Researcher: The target is HPr, a phosphocarrier protein from Bacillota, and the binder is a nanobody.

Target sequence: MTQRTVTIKTSLDARQAAYFVQTASKFNSEIQVSVEDKKINAKSIMGTIALNMKEGQTATIFADGADEALAVEELAAVLC

Starting nanobody: QVQLQESGGGLVQAGGSLRLSCTYSGQLDEFVIIGWFRQAPGKERETVATILVSYGLAQYADAVKGRFTISRDNAKDTVYLEMNSLKPEDTAVYYCASLRAENGEMRPSNWGQGTQVTVSS

Modelled complex:
């Protein structure tokens, strides 16, 4: 299991939320994202939208699996 | 305020196909998800498929993946569920609902009335 914390550069609109989910879905790892004590499955569009990621918030990405290191790096790059 | 109306249910033999329609009225914001749900007698309502209406990203429950397709027609304000290779286990009342983010969760804000799908063997 690995994790990475980033500051969100730009509030996510629906297109960017969908892109985040599609990016997460490429990986075999289980992936979660936490913002303000809420933790959701990064491969879920419902969860990602509910997280309501805003510019300036801190997000922590958790990945557990064979591709976990690449997953946290690529998803961090989507947010920052 | 979004109102939703399902149609297209019915009786079909195993292996058959149906298309359900969910017609919505009212203004949708960019984050609205419309989902299909089903409830068999004595069971909890379960998610079948969802679509982010503004973008068209669809997600499916494992039990229907490869057999069902959710799609949208924004010109007709309608979301469809194409159900193929139907099994008796798919027998349920099917509901469409709009989902909104509330307190960090996606919660159904409006439900349709439901349409019965019965799959006979």
């Amino acid at each position: 299991m690995t994790q990475r914390t980033v500051t969100i550069k730009t509030s996510l609109d629906a297109r960017q939320a969908a892109y985040f989910v599609q990016t997460a879905s490429k990986f075999n790892s289980e992936i979660q994202v936490s913002v303000e004590d809420k933790k959701i499955n990064a491969k879920s569009i419902m969860g990602t939208i509910a997280l309501n990621m805003k510019e300036g918030q801190t997000a922590t990405i958790f990945a557990d699996g064979a591709d976990e290191a690449l997953a946290v790096e690529e998803l961090a790059a989507v947010l920052c | 305020q979004v109102q939703l109306q399902e149609s297209g249910g019915g009786l079909v033999q195993a292996g058959g196909s149906l298309r359900l329609s969910c017609t919505y009225s009212g203004q949708l914001d960019e984050f609205v998800i419309i989902g299909w749900f089903r409830q068999a007698p004595g069971k909890e309502r379960e998610t079948v498929a969802t679509i982010l209406v503004s973008y068209g990203l669809a997600q499916y429950a494992d039990a229907v993946k490869g057999r069902f397709t959710i799609s949208r027609d924004n010109a007709k304000d309608t979301v469809y569920l194409e159900m193929n290779s139907l099994k008796p286990e798919d027998t349920a009342v099917y509901y469409c609902a709009s989902l909104r983010a509330e307190n960090g969760e996606m919660r159904p804000s409006n439900w349709g009335q439901g349409t019965q799908v019965t799959v006979s063997s």

Where is the site?

Modeller: On a largely helical face. Target Ala14, Arg15, Ala18, Val21 and Gln22 form one stretch and Ile45, Met46, Ile49 and Ala50 another, bordered by loop residues such as Asp13 and Lys43. Numbering is sequential along each chain, not an antibody scheme, and mutations are always the nanobody's. All structures and binding outcomes here are computed predictions, not measurements.

Researcher: What happens with F31E, T50L, Y55H and G104V?

Modeller: They are predicted to weaken binding sharply, leaving no reliable pose. In the starting design, CDR1's Phe31 lies against target Asp13, Ala14 and Ile49. Glutamate would put negative charge beside that aspartate, a plausible cost, though the other mutations may contribute.

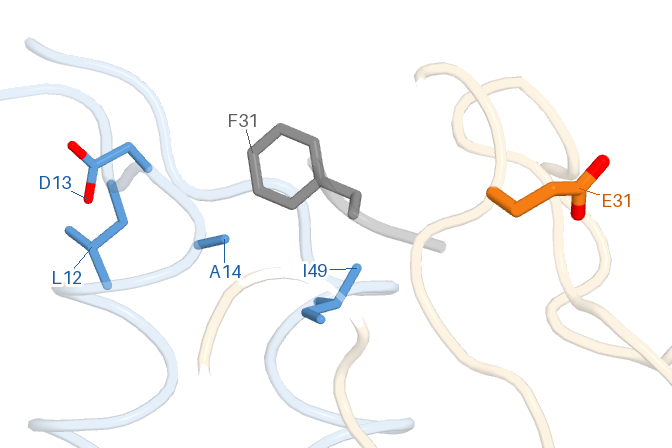
F31E overlaid on the earlier pose near target Asp13, Ala14 and Ile49, with the old side chain gray, the new orange and target residues blue. Dashes in these pictures mark polar contacts in a single prediction; a bond that most other predictions lack is treated as absent in the text.

Researcher: And I33V, L57Y and A101P?

Modeller: Predicted binding is much weaker, and the placement is uncertain. CDR1's Ile33 originally covers target Ile45, Met46 and Ile49, while CDR2's Leu57 meets Ala18, Val21, Gln22 and Ile45. Both change size, but their effects cannot be separated.

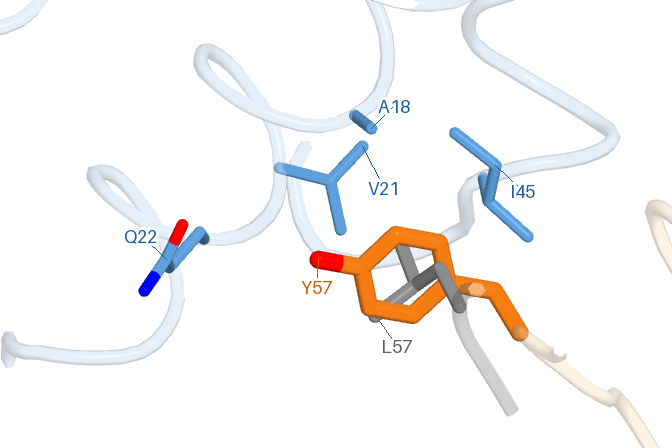
L57Y beside target Ala18, Val21, Gln22 and Ile45.

Researcher: What about L57E, Q59Y and E105F?

Modeller: This variant is predicted to weaken binding greatly, with no dependable pose. Glutamate brings charge to Leu57's mostly nonpolar patch, and tyrosine removes the CDR2 Gln59 amide that hydrogen-bonds to the backbone of target Lys43 and Ile45. Either could be costly.

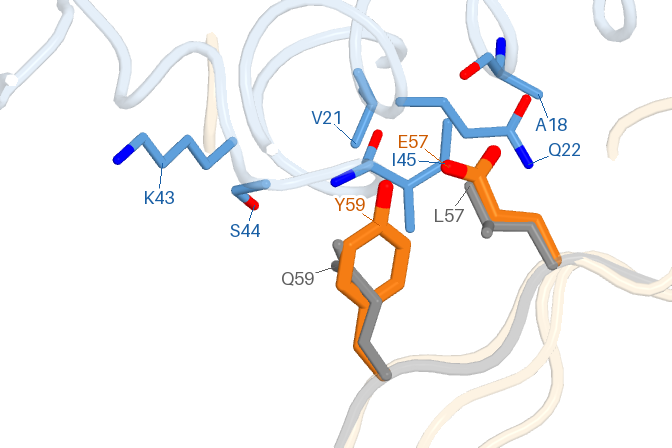
L57E and Q59Y overlaid on the earlier pose near target Ala18, Val21, Lys43 and Ile45.

Researcher: Suppose we take just L57Y and A101P.

Modeller: Predicted binding again falls steeply. Tyr57 keeps target Ala18 and Ile45 but loses Val21 and Gln22, suggesting the ring fits poorly in this setting. CDR3's Pro101 only grazes target Ile49 and Ala50, as alanine does.

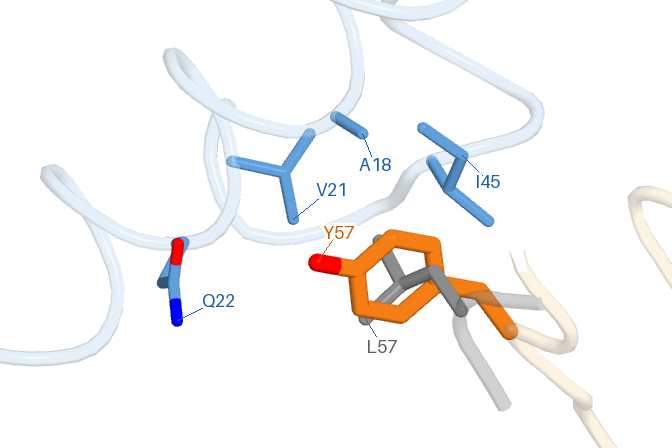
L57Y with target Ala18, Val21, Gln22 and Ile45.

Researcher: How do L52Q, Q59L and N103Y fare?

Modeller: They are predicted to weaken binding severely, and no trustworthy pose emerges. CDR2's Leu52 nestles among target Ala14, Ile45 and Ile49, where a polar amide probably fits badly. Leucine at 59, meanwhile, cannot make side-chain hydrogen bonds.

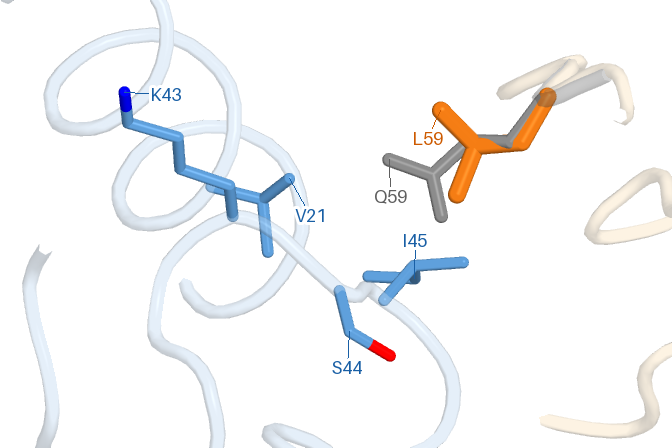
Q59L overlaid on the earlier pose near target Lys43, Ser44 and Ile45.

Researcher: What of L57Y with N103D?

Modeller: The pair is predicted to weaken binding considerably. Yet Tyr57 reaches the same target residues as leucine, and CDR3's Asp103 skims target Lys38 just as asparagine does. The contacts do not explain this result.

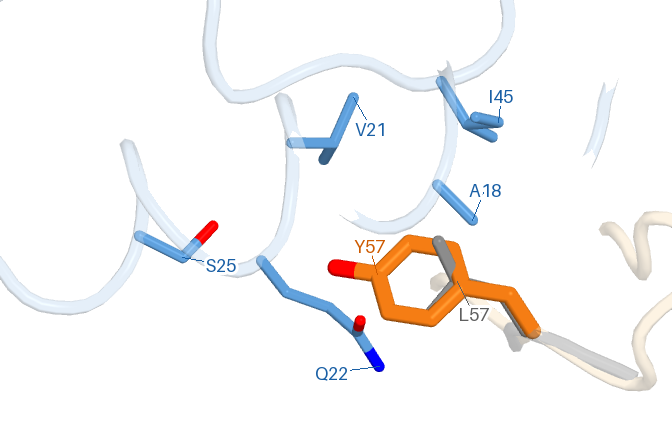
L57Y near target Ala18, Val21, Gln22 and Ile45.

Researcher: And Y55V, L57Y and S109T?

Modeller: These are predicted to strengthen binding, so this becomes the running best. In CDR2, Tyr55 rests on target Arg15 and Ala18, whereas Val55 meets Ala14 and Arg15. Tyr57 keeps leucine's partners, and Thr109 makes no lasting contact. Since L57Y also appears in weaker variants, a smaller neighbour may help accommodate its ring, though nothing isolates that effect.

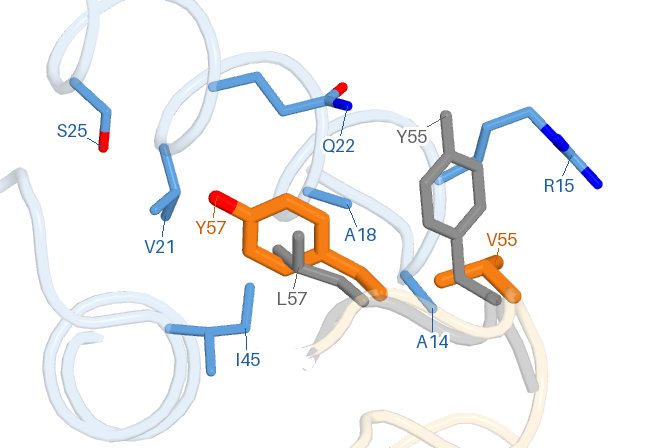
L57Y and Y55V beside target Ala14, Arg15, Ala18, Val21 and Gln22.

Researcher: From that design, what do Q59L and M106Y do?

Modeller: They are predicted to weaken binding markedly. CDR3's Tyr106 adds target Ile49 to methionine's contact with Met46, but Leu59 forfeits the backbone hydrogen bonds and hardly reaches Ile45. Binder Leu52 also loses target Ala14. The added packing seemingly cannot make up for these losses.

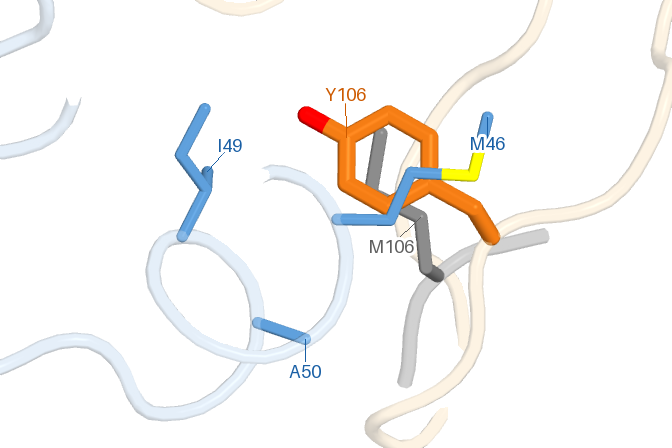
M106Y beside target Met46, Ile49 and Ala50.

Researcher: What about E30D, I33G and T50Q?

Modeller: Expect much weaker binding, with no settled pose. CDR1's Glu30 hydrogen-bonds to the target's Ala14 backbone despite the like charge of nearby Asp13, and the shorter aspartate might not reach. Glycine also strips away Ile33's packing against target Met46 and Ile49.

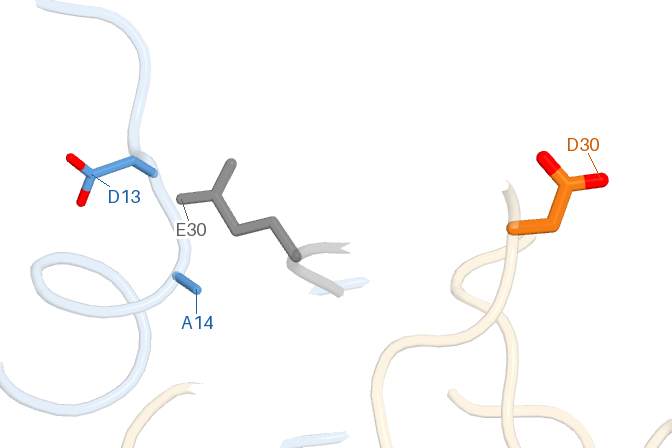
E30D overlaid on the earlier pose near target Asp13 and Ala14.

Researcher: And T50V, S54G and Y57W?

Modeller: A large loss of binding is predicted. Binder Val50 gains packing against target Met46, and Trp57 retains tyrosine's partners. However, Gly54 gives up a faint touch on target Ala14, Glu30 loses its hydrogen bond, and Leu52 leaves target Ile49. The bulkier ring or more flexible loop may shift the fit.

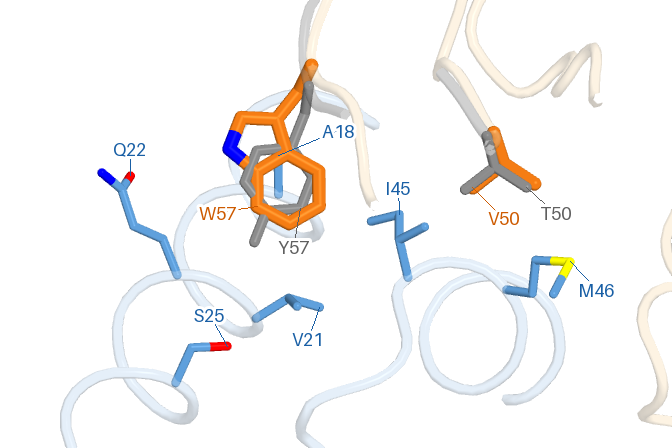
Y57W and T50V with target Ala18, Val21, Gln22, Ile45 and Met46.

Researcher: How about V55I, Y57K, A101Y and G104A?

Modeller: Together they are predicted to weaken binding greatly, without a credible pose. Lysine replaces a well-packed ring with a flexible, charged chain. Tyrosine may crowd target Ile49, which Ala101 now contacts, and alanine could disturb Gly104's backbone hydrogen bond to target Lys38.

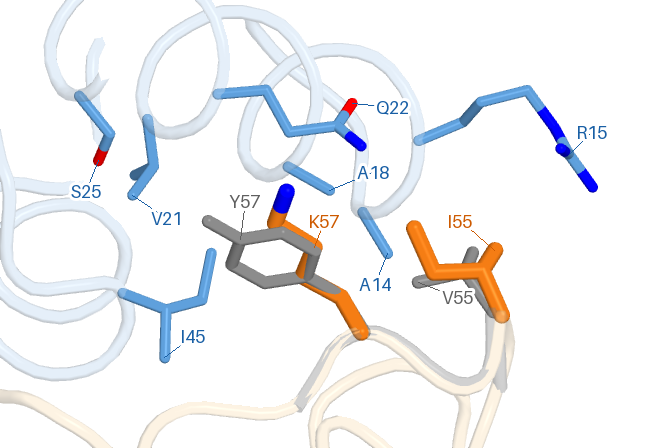
Y57K and V55I overlaid on the earlier pose near target Ala14, Arg15, Ala18 and Val21.

Researcher: What comes of E30N, F31Y, L52W and V55D?

Modeller: Predicted binding drops sharply, and the pose is unresolved. All these positions contact target Ala14 in the running best. Larger side chains at 31 and 52 may overfill that space, while aspartate replaces valine's nonpolar surface with charge.

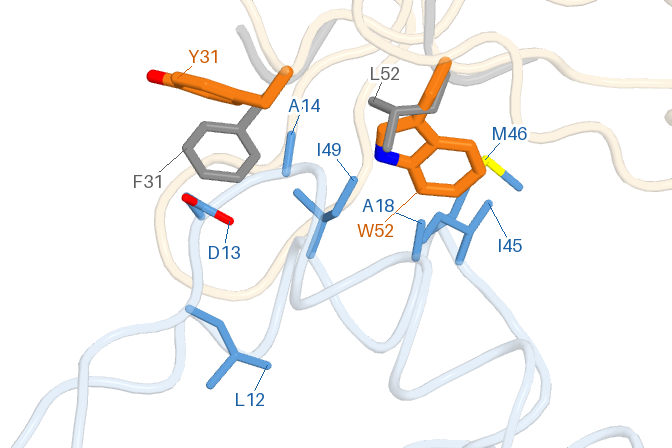
F31Y and L52W overlaid on the earlier pose near target Asp13, Ala14, Ile45 and Ile49.

Researcher: And F31Y, Y57S, G104A and E105V?

Modeller: This set is also predicted to weaken binding heavily, with no convincing placement. Serine is probably too small to span target Ala18, Val21, Gln22 and Ile45 as Tyr57 does. F31Y and G104A recur, but never alone, so their share is unknown.

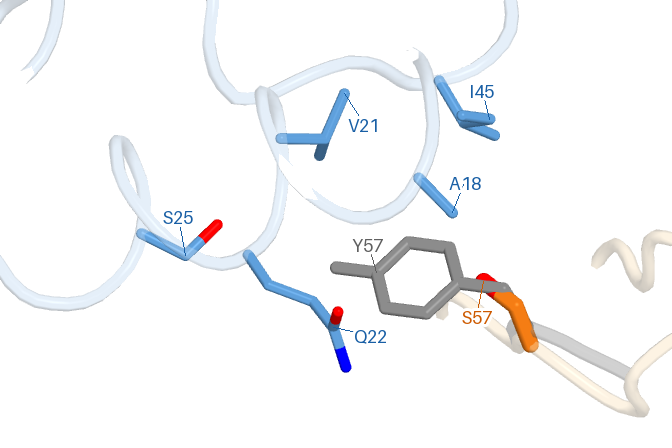
Y57S overlaid on the earlier pose near target Ala18, Val21, Gln22 and Ile45.

Researcher: What about V32T, I33V, L99V and A101P?

Modeller: They are predicted to strengthen binding, and all carry into the new running best. Val33 keeps target Met46 but releases Ile49, which Pro101 contacts as alanine does. CDR3's Val99 sits against Met46, which leucine only brushes, and binder Thr50 gains packing there too. Thr32 has no stable contact. Smaller side chains may let the loops close around that methionine. I33V and A101P also appear in a much weaker variant, so context seems to matter.

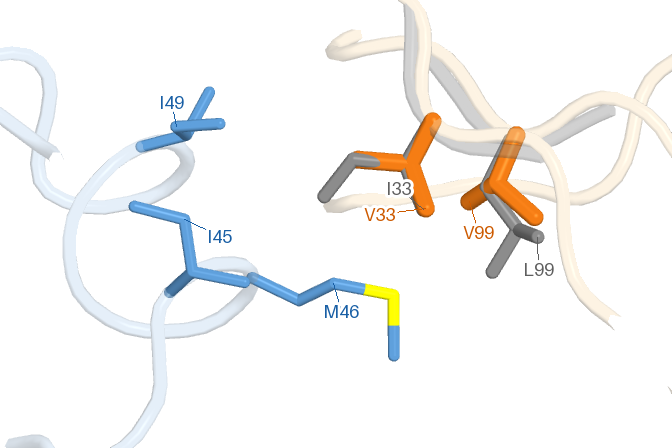
I33V and L99V around target Ile45, Met46 and Ile49.

Researcher: Building on that, what do L52F, S54V and M106L do?

Modeller: They are predicted to weaken binding substantially, leaving the pose in doubt. Phenylalanine may be too large for Leu52's niche, and branched leucine may not follow Met106 across target Met46, Ile49 and Ala50. Hydrophobicity alone appears insufficient.

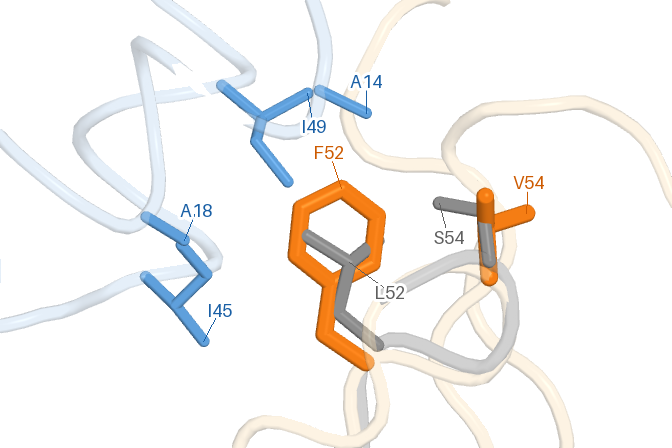
L52F and S54V near target Ala14, Ala18, Ile45 and Ile49.

Researcher: And F31H with V33P?

Modeller: Much weaker binding is predicted. His31 gains hydrogen bonds to the backbone of target Leu12 and Ala14 but loses phenylalanine's contact with Ile49. Pro33 scarcely reaches target Met46, and Glu30 loses its hydrogen bond. The new polar contacts apparently do not repay those losses.

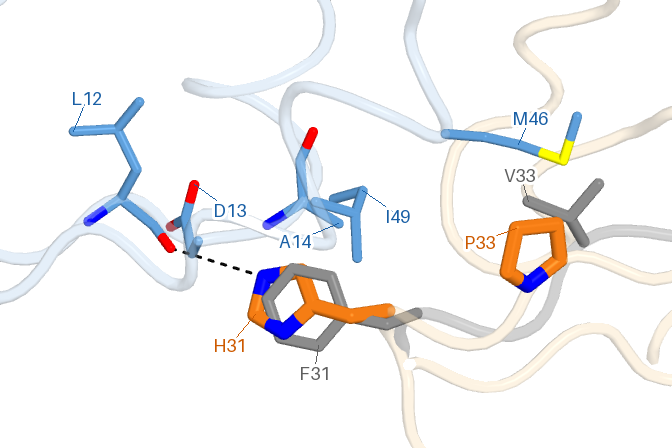
F31H and V33P with target Leu12, Asp13, Ala14, Met46 and Ile49.

Researcher: What happens with R100E and E102R?

Modeller: The swap is predicted to strengthen binding and joins the running best. Neither CDR3 position touches the target consistently, before or after, so contacts offer no explanation. Net charge is unchanged, and an effect on loop shape is only a guess.

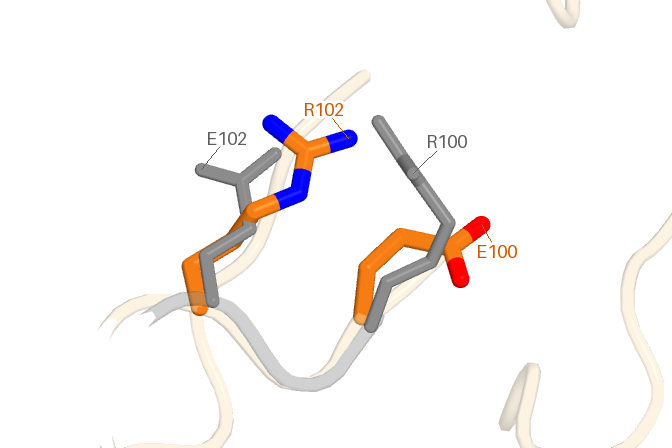
R100E and E102R, with no target residue close enough to draw.

Researcher: And T50S, L52E and Y57V?

Modeller: These are predicted to weaken binding greatly. Binder Ser50 makes only glancing contact with target Met46. Glu52 keeps target Ile45 but loses Ala14 and Ile49, and Val57 lets go of Val21 and Ile45. Smaller or charged side chains probably leave this nonpolar surface poorly covered.

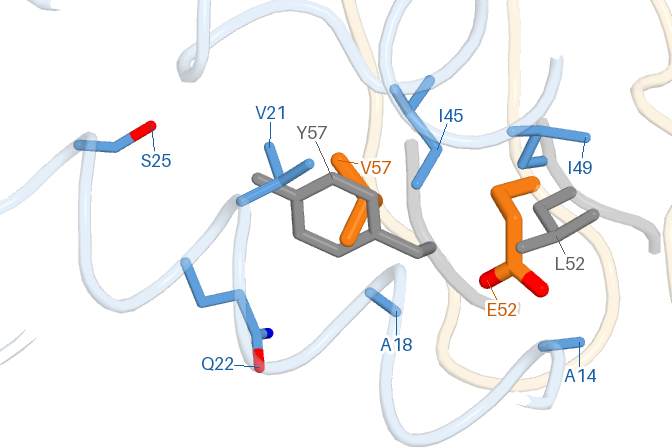
Y57V and L52E near target Ala14, Ala18, Val21, Ile45 and Ile49.

Researcher: Which design is best overall?

Modeller: The one carrying V32T, I33V, Y55V, L57Y, L99V, R100E, A101P, E102R and S109T. It is predicted to bind far more strongly than the start, with a confidently modelled interface.

Final sequence: QVQLQESGGGLVQAGGSLRLSCTYSGQLDEFTVIGWFRQAPGKERETVATILVSVGYAQYADAVKGRFTISRDNAKDTVYLEMNSLKPEDTAVYYCASVEPRNGEMRPTNWGQGTQVTVSS

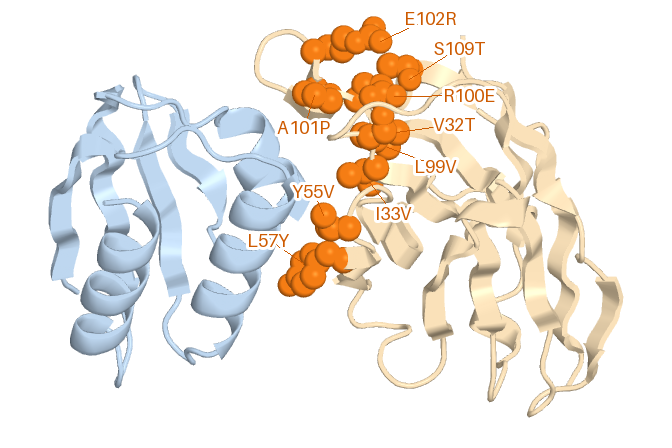
The whole final complex, with the target pale blue, the binder pale orange and side chains that differ from the start as orange spheres.

Researcher: So what does this target want from a binder?

Modeller: The predictions favor closely fitted, mostly nonpolar coverage. Binder Phe31 and Leu52 cover target Ala14 and Ile49, with Pro101 also against Ile49. Compact Val33, Thr50 and Val99 join flexible Met106 around target Met46. Tyr57, paired with the smaller Val55, spans target Ala18, Val21, Gln22 and Ile45. Polar side chains suit the exposed target backbone, with binder Glu30 bonding to Ala14 and Gln59 to Lys43 and Ile45.

The predictions disfavor charge at binder positions 31, 52 and 57, extra bulk at 52, very small side chains at 57, and losing those hydrogen bonds. Since every variant combines mutations, these preferences remain inferences.